Scientist: The target is L-amino acid N-acyltransferase YncA from Roseibium.

Target sequence: MKDIVLTVTSPPSNLKPIVRPARVEDLDGVLALFRQLIPDDPVLDPETARTTWARLLSSGFTTVFVTEIDGLPAACCTLAIIPNLSRGARPYGVIENVITDAAHRRKGLGHAVLHAARDLAWQEGCYKLLLATGSKKESTLRFYETAGFRTGTKTYFEMRQN

Starting minibinder sequence: MEEFKEVLKKIFGLLVYKGLGMSEIEIRARAASIYKQLSFKYLQYMKAKGVSSEKLRRAARSMRRFYREELSRLLRRVRRLKRR

Modelled complex:
């Protein structure tokens, strides 16, 4: 089947999201999403951002997924797959930085990136996939539950550097 | 599987020449991005065809091994060409 031909002939008003691993060129779009999640974060100088992005993309342990609309990232998440000796040497996955652009909410974009991360985690042999949220909102809990996650299975602890 | 390998080799061949103007970390980032894009599409295609979880994992391992070999080859070629 000629995917290129079908893609070119698709109606331009089709807003169906495309979920994919991030590209080098997605940096500015992903940074824009991060500014929504953490608006008070320091602004990175461009070289630090580019170098950090290259390290993130080149890592064999991490994959950044984006959902794009009209060529721009509108949602993202980061999956880390951790090698493991337990459970028959099966790895496990950790998800961080789940963001949906405020302008594109309620279009399933957040679920799309989470499910892409899940699919990769299962394909890589992970026996579990985990994340944490600082939000206590019922809507946030429902969002993760309807994506397939369960809460209350473990106690979460963190230590922050001052 | 053979289609994935042929496409990856072709794109990495083109990346050798673009890589002459890039740092090694940038080459690695672009190569990794290309691999992740292609393998994601191929595995999603297999999943849509109903391929078992065991076969999906086996394909993922095979693609990862092939990628590591091609990345090593790519980096050696770039280093050699930069030395003149």
């Amino acid at each position: 089947m000629k995917d290129i031909v079908l893609t070119v002939t698709s109606p331009p008003s089709n807003l169906k999201p495309i979920v994919r691993p991030a590209r080098v060129e997605d940096l500015d779009g992903v940074l824009a999403l991060f500014r929504q999640l953490i608006p008070d974060d320091p602004v990175l100088d461009p070289e630090t951002a580019r170098t950090t992005w290259a390290r993130l993309l080149s890592s064999g342990f991490t994959t950044v997924f984006v959902t794009e609309i009209d060529g721009l990232p509108a949602a993202c998440c980061t999956l880390a797959i951790i090698p493991n000796l337990s459970r028959g040497a099966r790895p496990y996955g950790v998800i961080e930085n789940v963001i949906t652009d405020a302008a594109h909410r309620r279009k399933g974009l957040g679920h799309a990136v989470l499910h892409a991360a899940r699919d990769l985690a299962w394909q890589e042999g992970c026996y579990k996939l985990l994340l944490a949220t600082g939000s206590k909102k019922e809507s946030t809990l429902r969002f993760y539950e309807t994506a397939g996650f369960r809460t209350g299975t473990k106690t979460y602890f963190e230590m922050r550097q001052n | 599987m053979e289609e994935f390998k042929e496409v990856l080799k072709k794109i990495f061949g083109l990346l050798v020449y673009k890589g002459l103007g890039m740092s090694e970390i940038e080459i690695r980032a672009r190569a990794a991005s290309i691999y992740k894009q292609l393998s994601f599409k191929y595995l999603q295609y297999m999943k849509a065809k109903g391929v078992s979880s065991e076969k999906l994992r086996r394909a993922a391992r095979s693609m990862r091994r092939f990628y590591r070999e091609e990345l090593s080859r790519l980096l050696r070629r770039v280093r050699r060409l930069k030395r003149r």

Colleague: All structures and binding effects discussed here are computed, not measured.

Scientist: What does R to H at position 30, in the binder's second helix, do?

Colleague: It is predicted to be harmless, so the starting design remains the incumbent. R30 lies against the target's V24 and forms a salt bridge with its E25. Histidine keeps only the V24 contact, which suggests that the charge pair adds little.

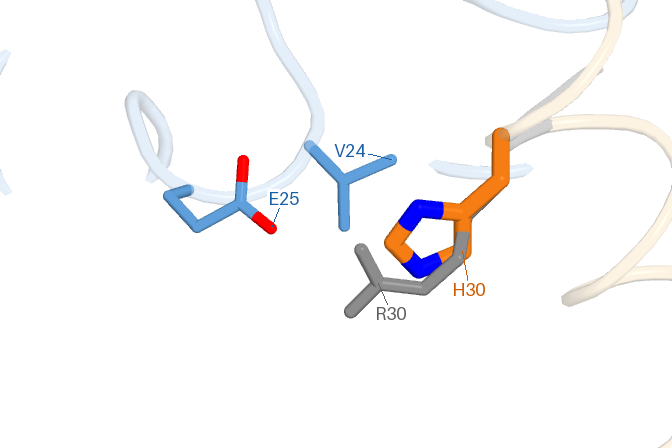
R to H at position 30 beside V24 and E25, with the old side chain gray, the new one orange and target residues blue. Here and below, any dashes link polar atoms that lie close in one sampled model; the description keeps to bonds found in a majority of the models.

Scientist: And A to N at position 60, in the third helix?

Colleague: That is predicted to improve binding, and the mutant becomes the incumbent. Alanine only grazes the target's Q123 and E124. Asparagine's amide hydrogen-bonds to the Q123 backbone and to E124, so a small polar group probably suits this end of the target helix.

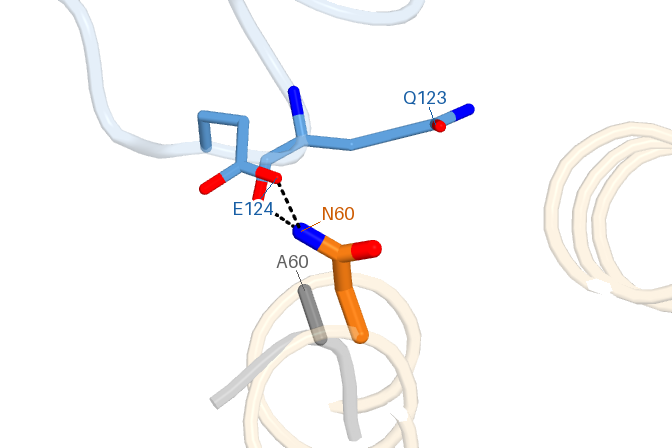
A to N at position 60, with the target's Q123 and E124.

Scientist: How about R to T at position 57, on the same helix?

Colleague: The ranking hardly moves, and the incumbent stays. Arginine rests against the target's Q123, which the shorter threonine scarcely reaches. The binder's L43 also loses its Q123 contact, and N60 its bond to that backbone. Apparently no one of these is essential.

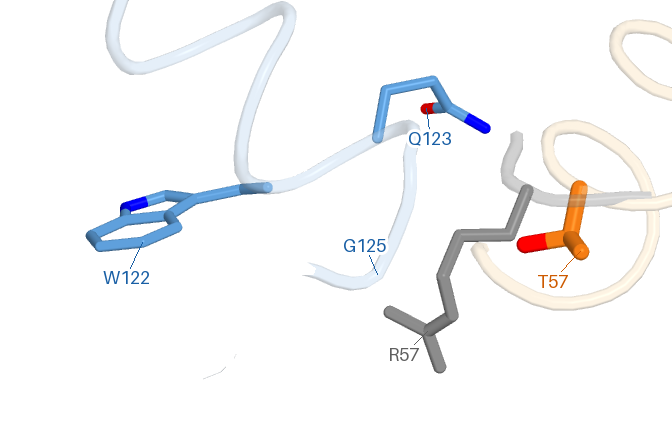
R to T at position 57, near the target's W122, Q123 and G125.

Scientist: What about R to E at position 28, A to G at position 29 and Y to F at position 42, all in the second helix?

Colleague: The calculation strongly disfavors that mutant, so it is dropped. Residue 28 only brushes the target's S58 either way. A29 sits against the target's A54, whereas glycine makes just glancing contacts, and F42 lacks the contact Y42 has with the target's I4. The binder's Q37 gains contact with R23, while N60 loses its bond to the Q123 backbone. Glycine may both leave a gap and loosen the helix, but the mutations' effects can't be separated.

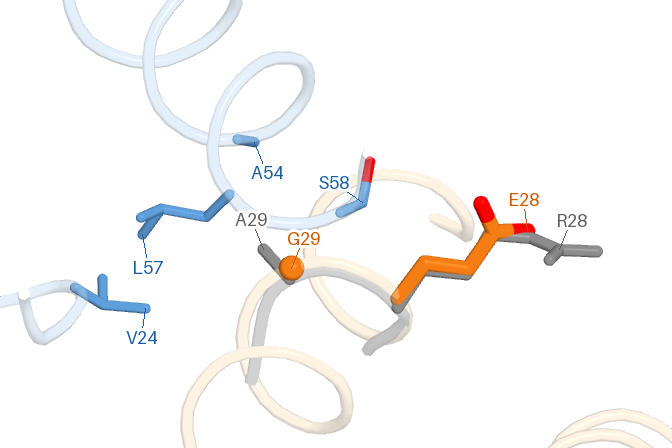
A to G at position 29 and R to E at position 28, with the target's V24, A54, L57 and S58.

Scientist: What happens with F to M at position 40, further along the second helix?

Colleague: The predicted effect is strongly negative, and phenylalanine is kept. Its ring nestles among the target's R20, P21, F65 and A116, where strands meet a helix. With methionine, the calculation can't place the binder reliably. A flexible chain may be a poor substitute for a flat, rigid ring, though both are hydrophobic.

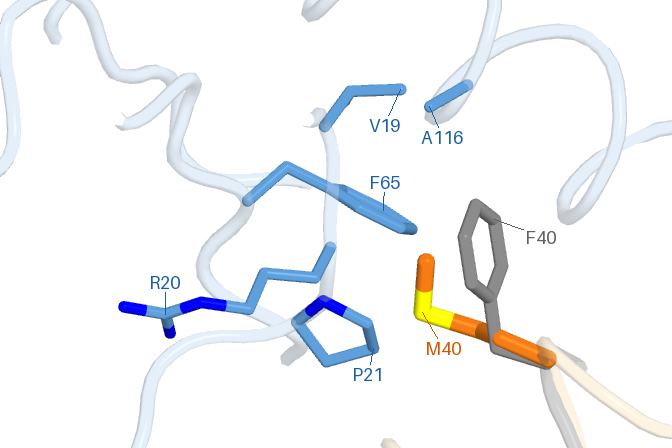
F to M at position 40, laid onto the earlier design's pose, with the target's V19, R20, P21, F65 and A116.

Scientist: And F to L at position 40?

Colleague: It also ranks far lower and is set aside. Again the binding arrangement is uncertain, so there are no new contacts to trust. Leucine is branched and smaller, and I infer that it can't cover the patch around the target's P21 and F65 as the ring does.

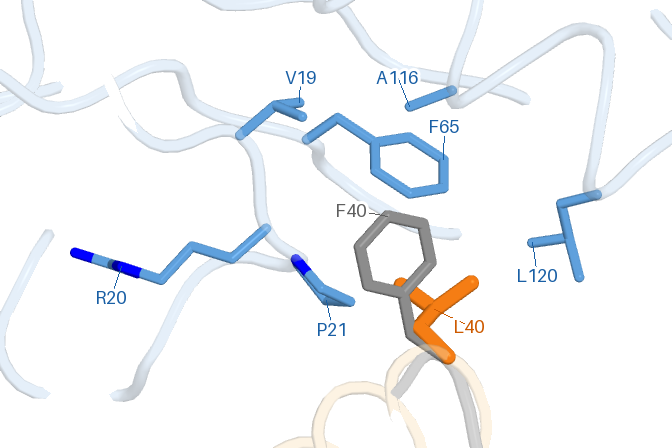
F to L at position 40, laid onto the earlier design's pose, with target residues including P21, F65, A116 and L120.

Scientist: What of I to L at position 25 with Q to N at position 37, both in the second helix?

Colleague: The pair is predicted to be helpful and is carried forward. In the incumbent, I25 only skims the target's A54, R55 and S58, while leucine settles against A54 and R55. Q37 hydrogen-bonds to the backbone of the target's P21 and A22; the shorter asparagine gives up A22 but still bonds to and leans on P21. Leucine's closer fit may help, though neither mutation appears alone.

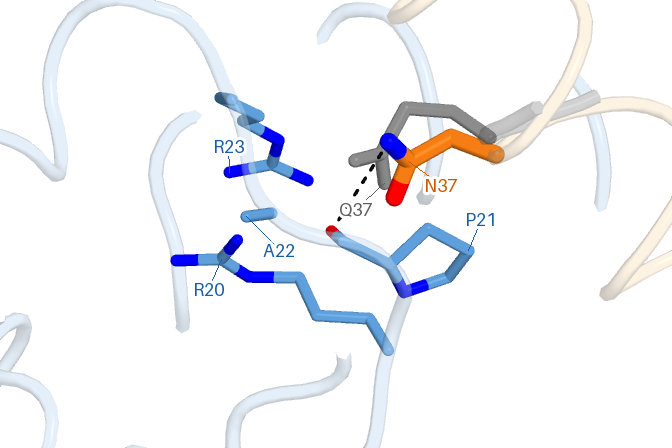
Q to N at position 37, with the target's R20, P21, A22 and R23.

Scientist: How do K to Q at position 36, S to R at position 39 and R to K at position 64 fare together?

Colleague: This mutant ranks higher and takes over as the incumbent. K36 hydrogen-bonds to the backbone of the target's L57, S59 and T62; glutamine retains the L57 bond and the contact with P21. S39 has no lasting partner, but arginine lies along the target's L120 and forms a salt bridge with E124. In the third helix, K64 preserves R64's bridge to E124. Elsewhere, the binder's L38 and Y42 lose touch with V8 and I4. Arginine's long stem and charged tip seem suited to a leucine beside a glutamate, but the credit belongs to the set.

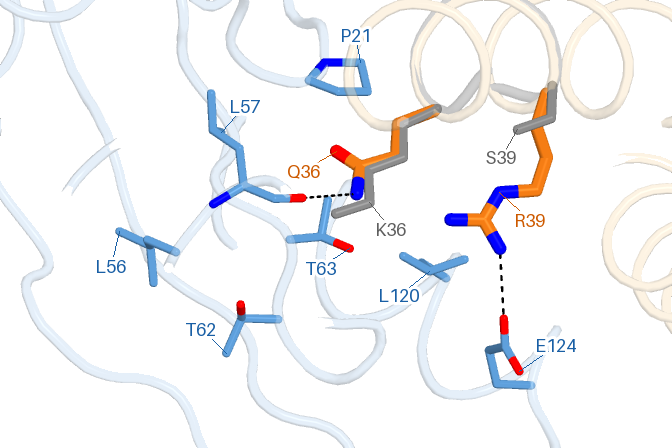
K to Q at position 36 and S to R at position 39, with target residues including P21, L57, T62, L120 and E124.

Scientist: What if the charge is reversed, with R to E at position 30?

Colleague: The predicted effect is neutral, so arginine stays. The V24 contact and the salt bridge both go, leaving a negative charge near the target's E25. Repulsion might be expected, but perhaps water screens the charges here.

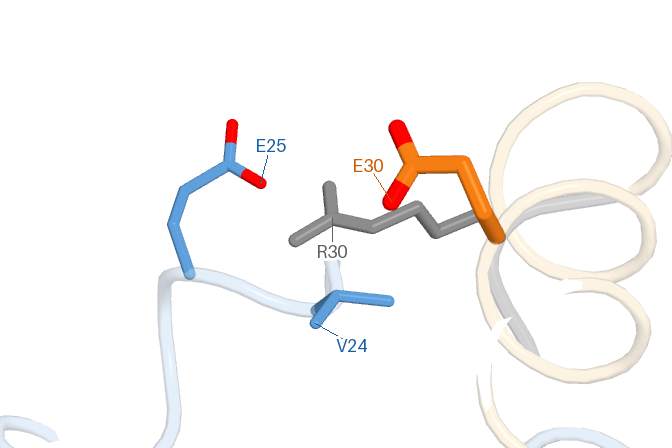
R to E at position 30, with the target's V24 and E25.

Scientist: And R to Y at position 30, F to Y at position 40 and R to L at position 57?

Colleague: They rank about level with the incumbent, which holds its place. Y30 keeps the V24 contact and hydrogen-bonds to the target's E25. Y40 loses the contact F40 now has with V19 but still covers R20, P21, F65 and A116. L57 on the binder touches E124 instead of Q123, and K47 gains packing against the target's D119. This fits a need for a ring at position 40, although gains and losses could be cancelling.

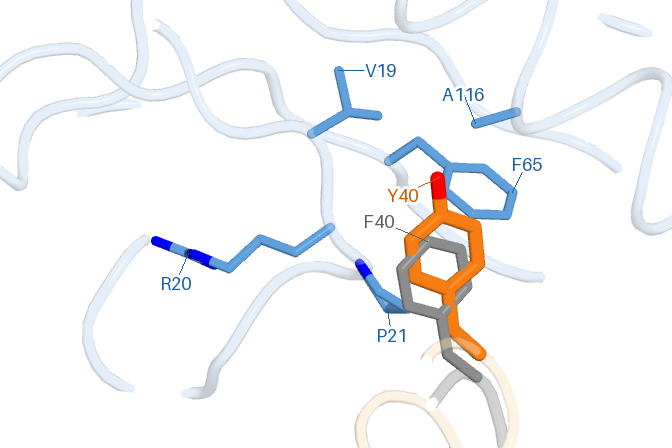
F to Y at position 40, with the target's V19, R20, P21, F65 and A116.

Scientist: What about L to F at position 15, in the first helix, plus R to H at position 30?

Colleague: Predicted binding is essentially unchanged, and neither is adopted. Residue 15 has no consistent contact with the target in either form. Histidine again keeps V24 and forfeits the E25 bridge. The binder's R39 also slips off the target's L120, at no evident cost.

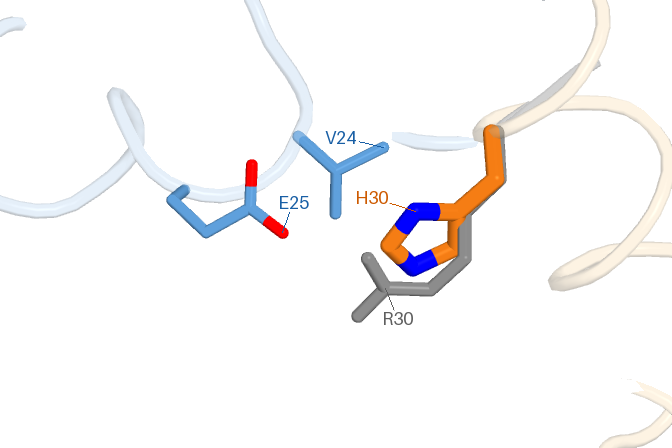
R to H at position 30, with the target's V24 and E25.

Scientist: How does Q to L at position 36 with N to V at position 37 turn out?

Colleague: It is predicted to impair binding severely, so both amides stay. The new side chains still touch the target's P21, but neither can hydrogen-bond, and the links to the L57 and P21 backbone vanish. The binder's S33 also loses its bond to the A22 backbone, and R39 and L43 come away from L120 and Q123. Covering backbone groups without offering them polar partners is probably costly, though I can't divide the blame.

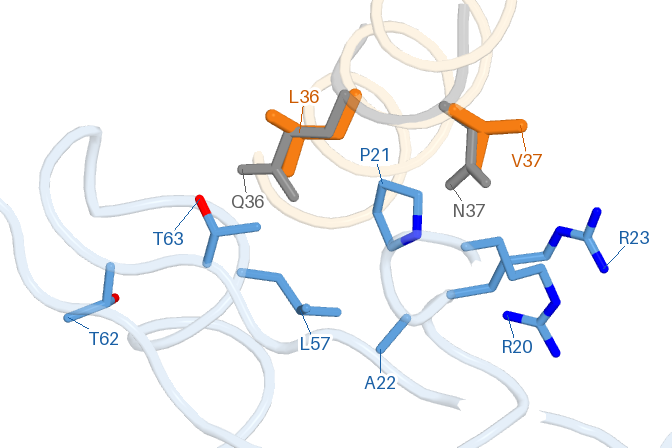
Q to L at position 36 and N to V at position 37, with target residues including P21, A22, L57 and T62.

Scientist: What comes of R to A at position 30, Q to R at position 36 and F to I at position 40?

Colleague: The combination is predicted to be very harmful and is discarded. No dependable complex emerges, so nothing can be said about what replaces the old contacts with the target's E25, L57 or F65. Given the methionine and leucine mutants, I suspect the loss of the ring, but the other mutations may contribute.

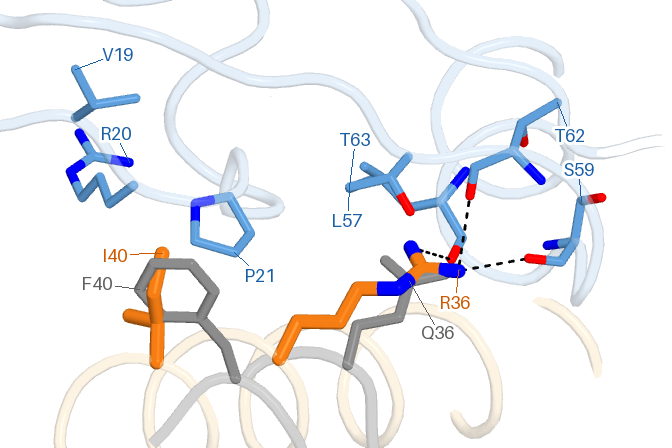
Q to R at position 36 and F to I at position 40, with target residues including V19, R20, P21, L57 and T62.

Scientist: And F to W at position 40 alone?

Colleague: The calculation has no real preference, so F40 remains. Tryptophan keeps the target's P21, F65 and A116, trades R20 for D119, and hydrogen-bonds to the V19 backbone instead of packing there. The binder's R39 loses its L120 contact. The site appears to accept a larger aromatic group without rewarding it.

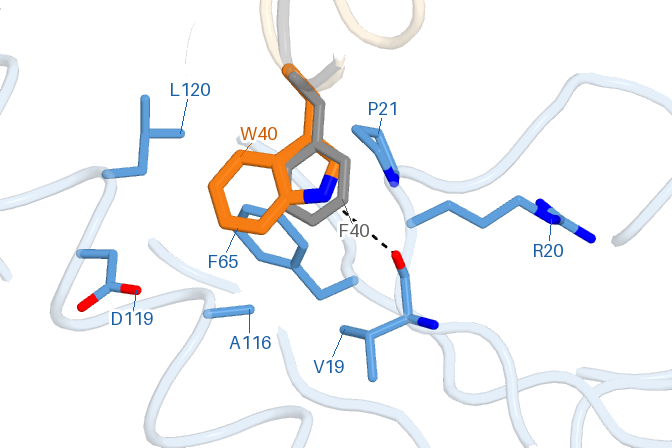
F to W at position 40, with target residues including V19, P21, F65, A116 and D119.

Scientist: What does N to R at position 60 do?

Colleague: It is predicted to impair binding, and asparagine is retained. In the incumbent, N60 hydrogen-bonds to the target's E124. Arginine forms a salt bridge there, lies against Q123 and E124, and bonds to the Q123 backbone. However, the binder's Q36 loses its bond to the L57 backbone, and R39 and L43 lose L120 and Q123. The long side chain may shift the binder, making local gains at the expense of the wider fit.

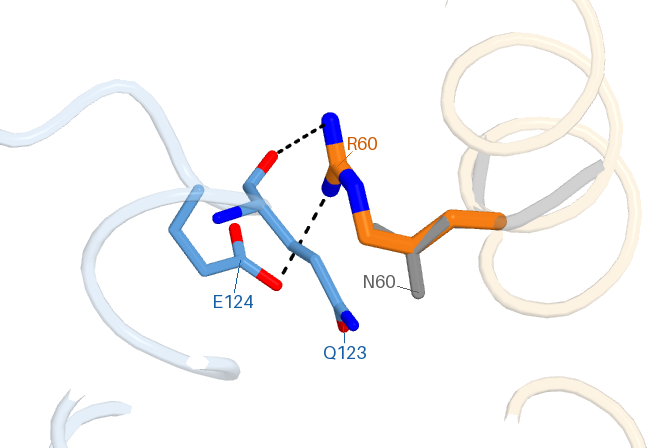
N to R at position 60, with the old binder laid onto the new pose beside the target's Q123 and E124.

Scientist: Which design is best overall?

Colleague: The incumbent, carrying L25, Q36, N37, R39, N60 and K64. It ranks far higher than the start, and its interface is predicted with confidence.

Final sequence: MEEFKEVLKKIFGLLVYKGLGMSELEIRARAASIYQNLRFKYLQYMKAKGVSSEKLRRANRSMKRFYREELSRLLRRVRRLKRR

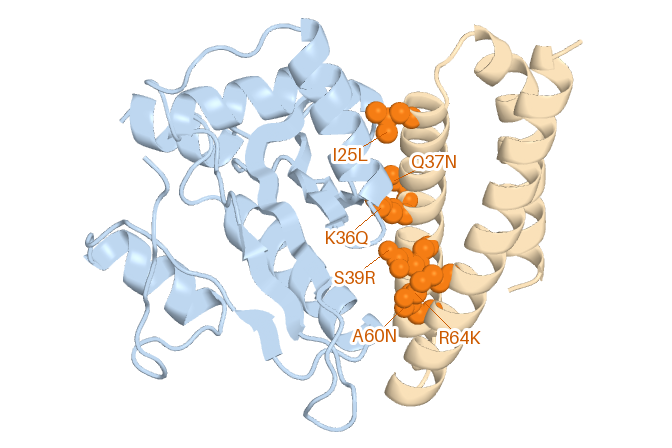
The final complex, with the target pale blue, the binder pale orange and side chains that differ from the start as orange spheres.

Scientist: So what does this target want from a binder?

Colleague: The predictions favor an aromatic ring at binder position 40, against the target's P21, F65 and A116. Phenylalanine serves, tryptophan is tolerated, and so is tyrosine alongside other mutations. They also favor side chains at positions 36 and 37 that hydrogen-bond to the target's backbone, supported by S33.

At one end, the preferred design has L25 and A29 fitting against the target helix around A54. At the other, the target's E124 is met by a compact amide at position 60, which helps on its own, and by positive charges at 39 and 64, whose separate value is unknown. Positions 30 and 57 look permissive.

The predictions argue against non-aromatic replacements at 40, a hydrophobic pair at 36 and 37, and arginine at 60. Less certainly, they also argue against glycine at 29, which appears only with other mutations.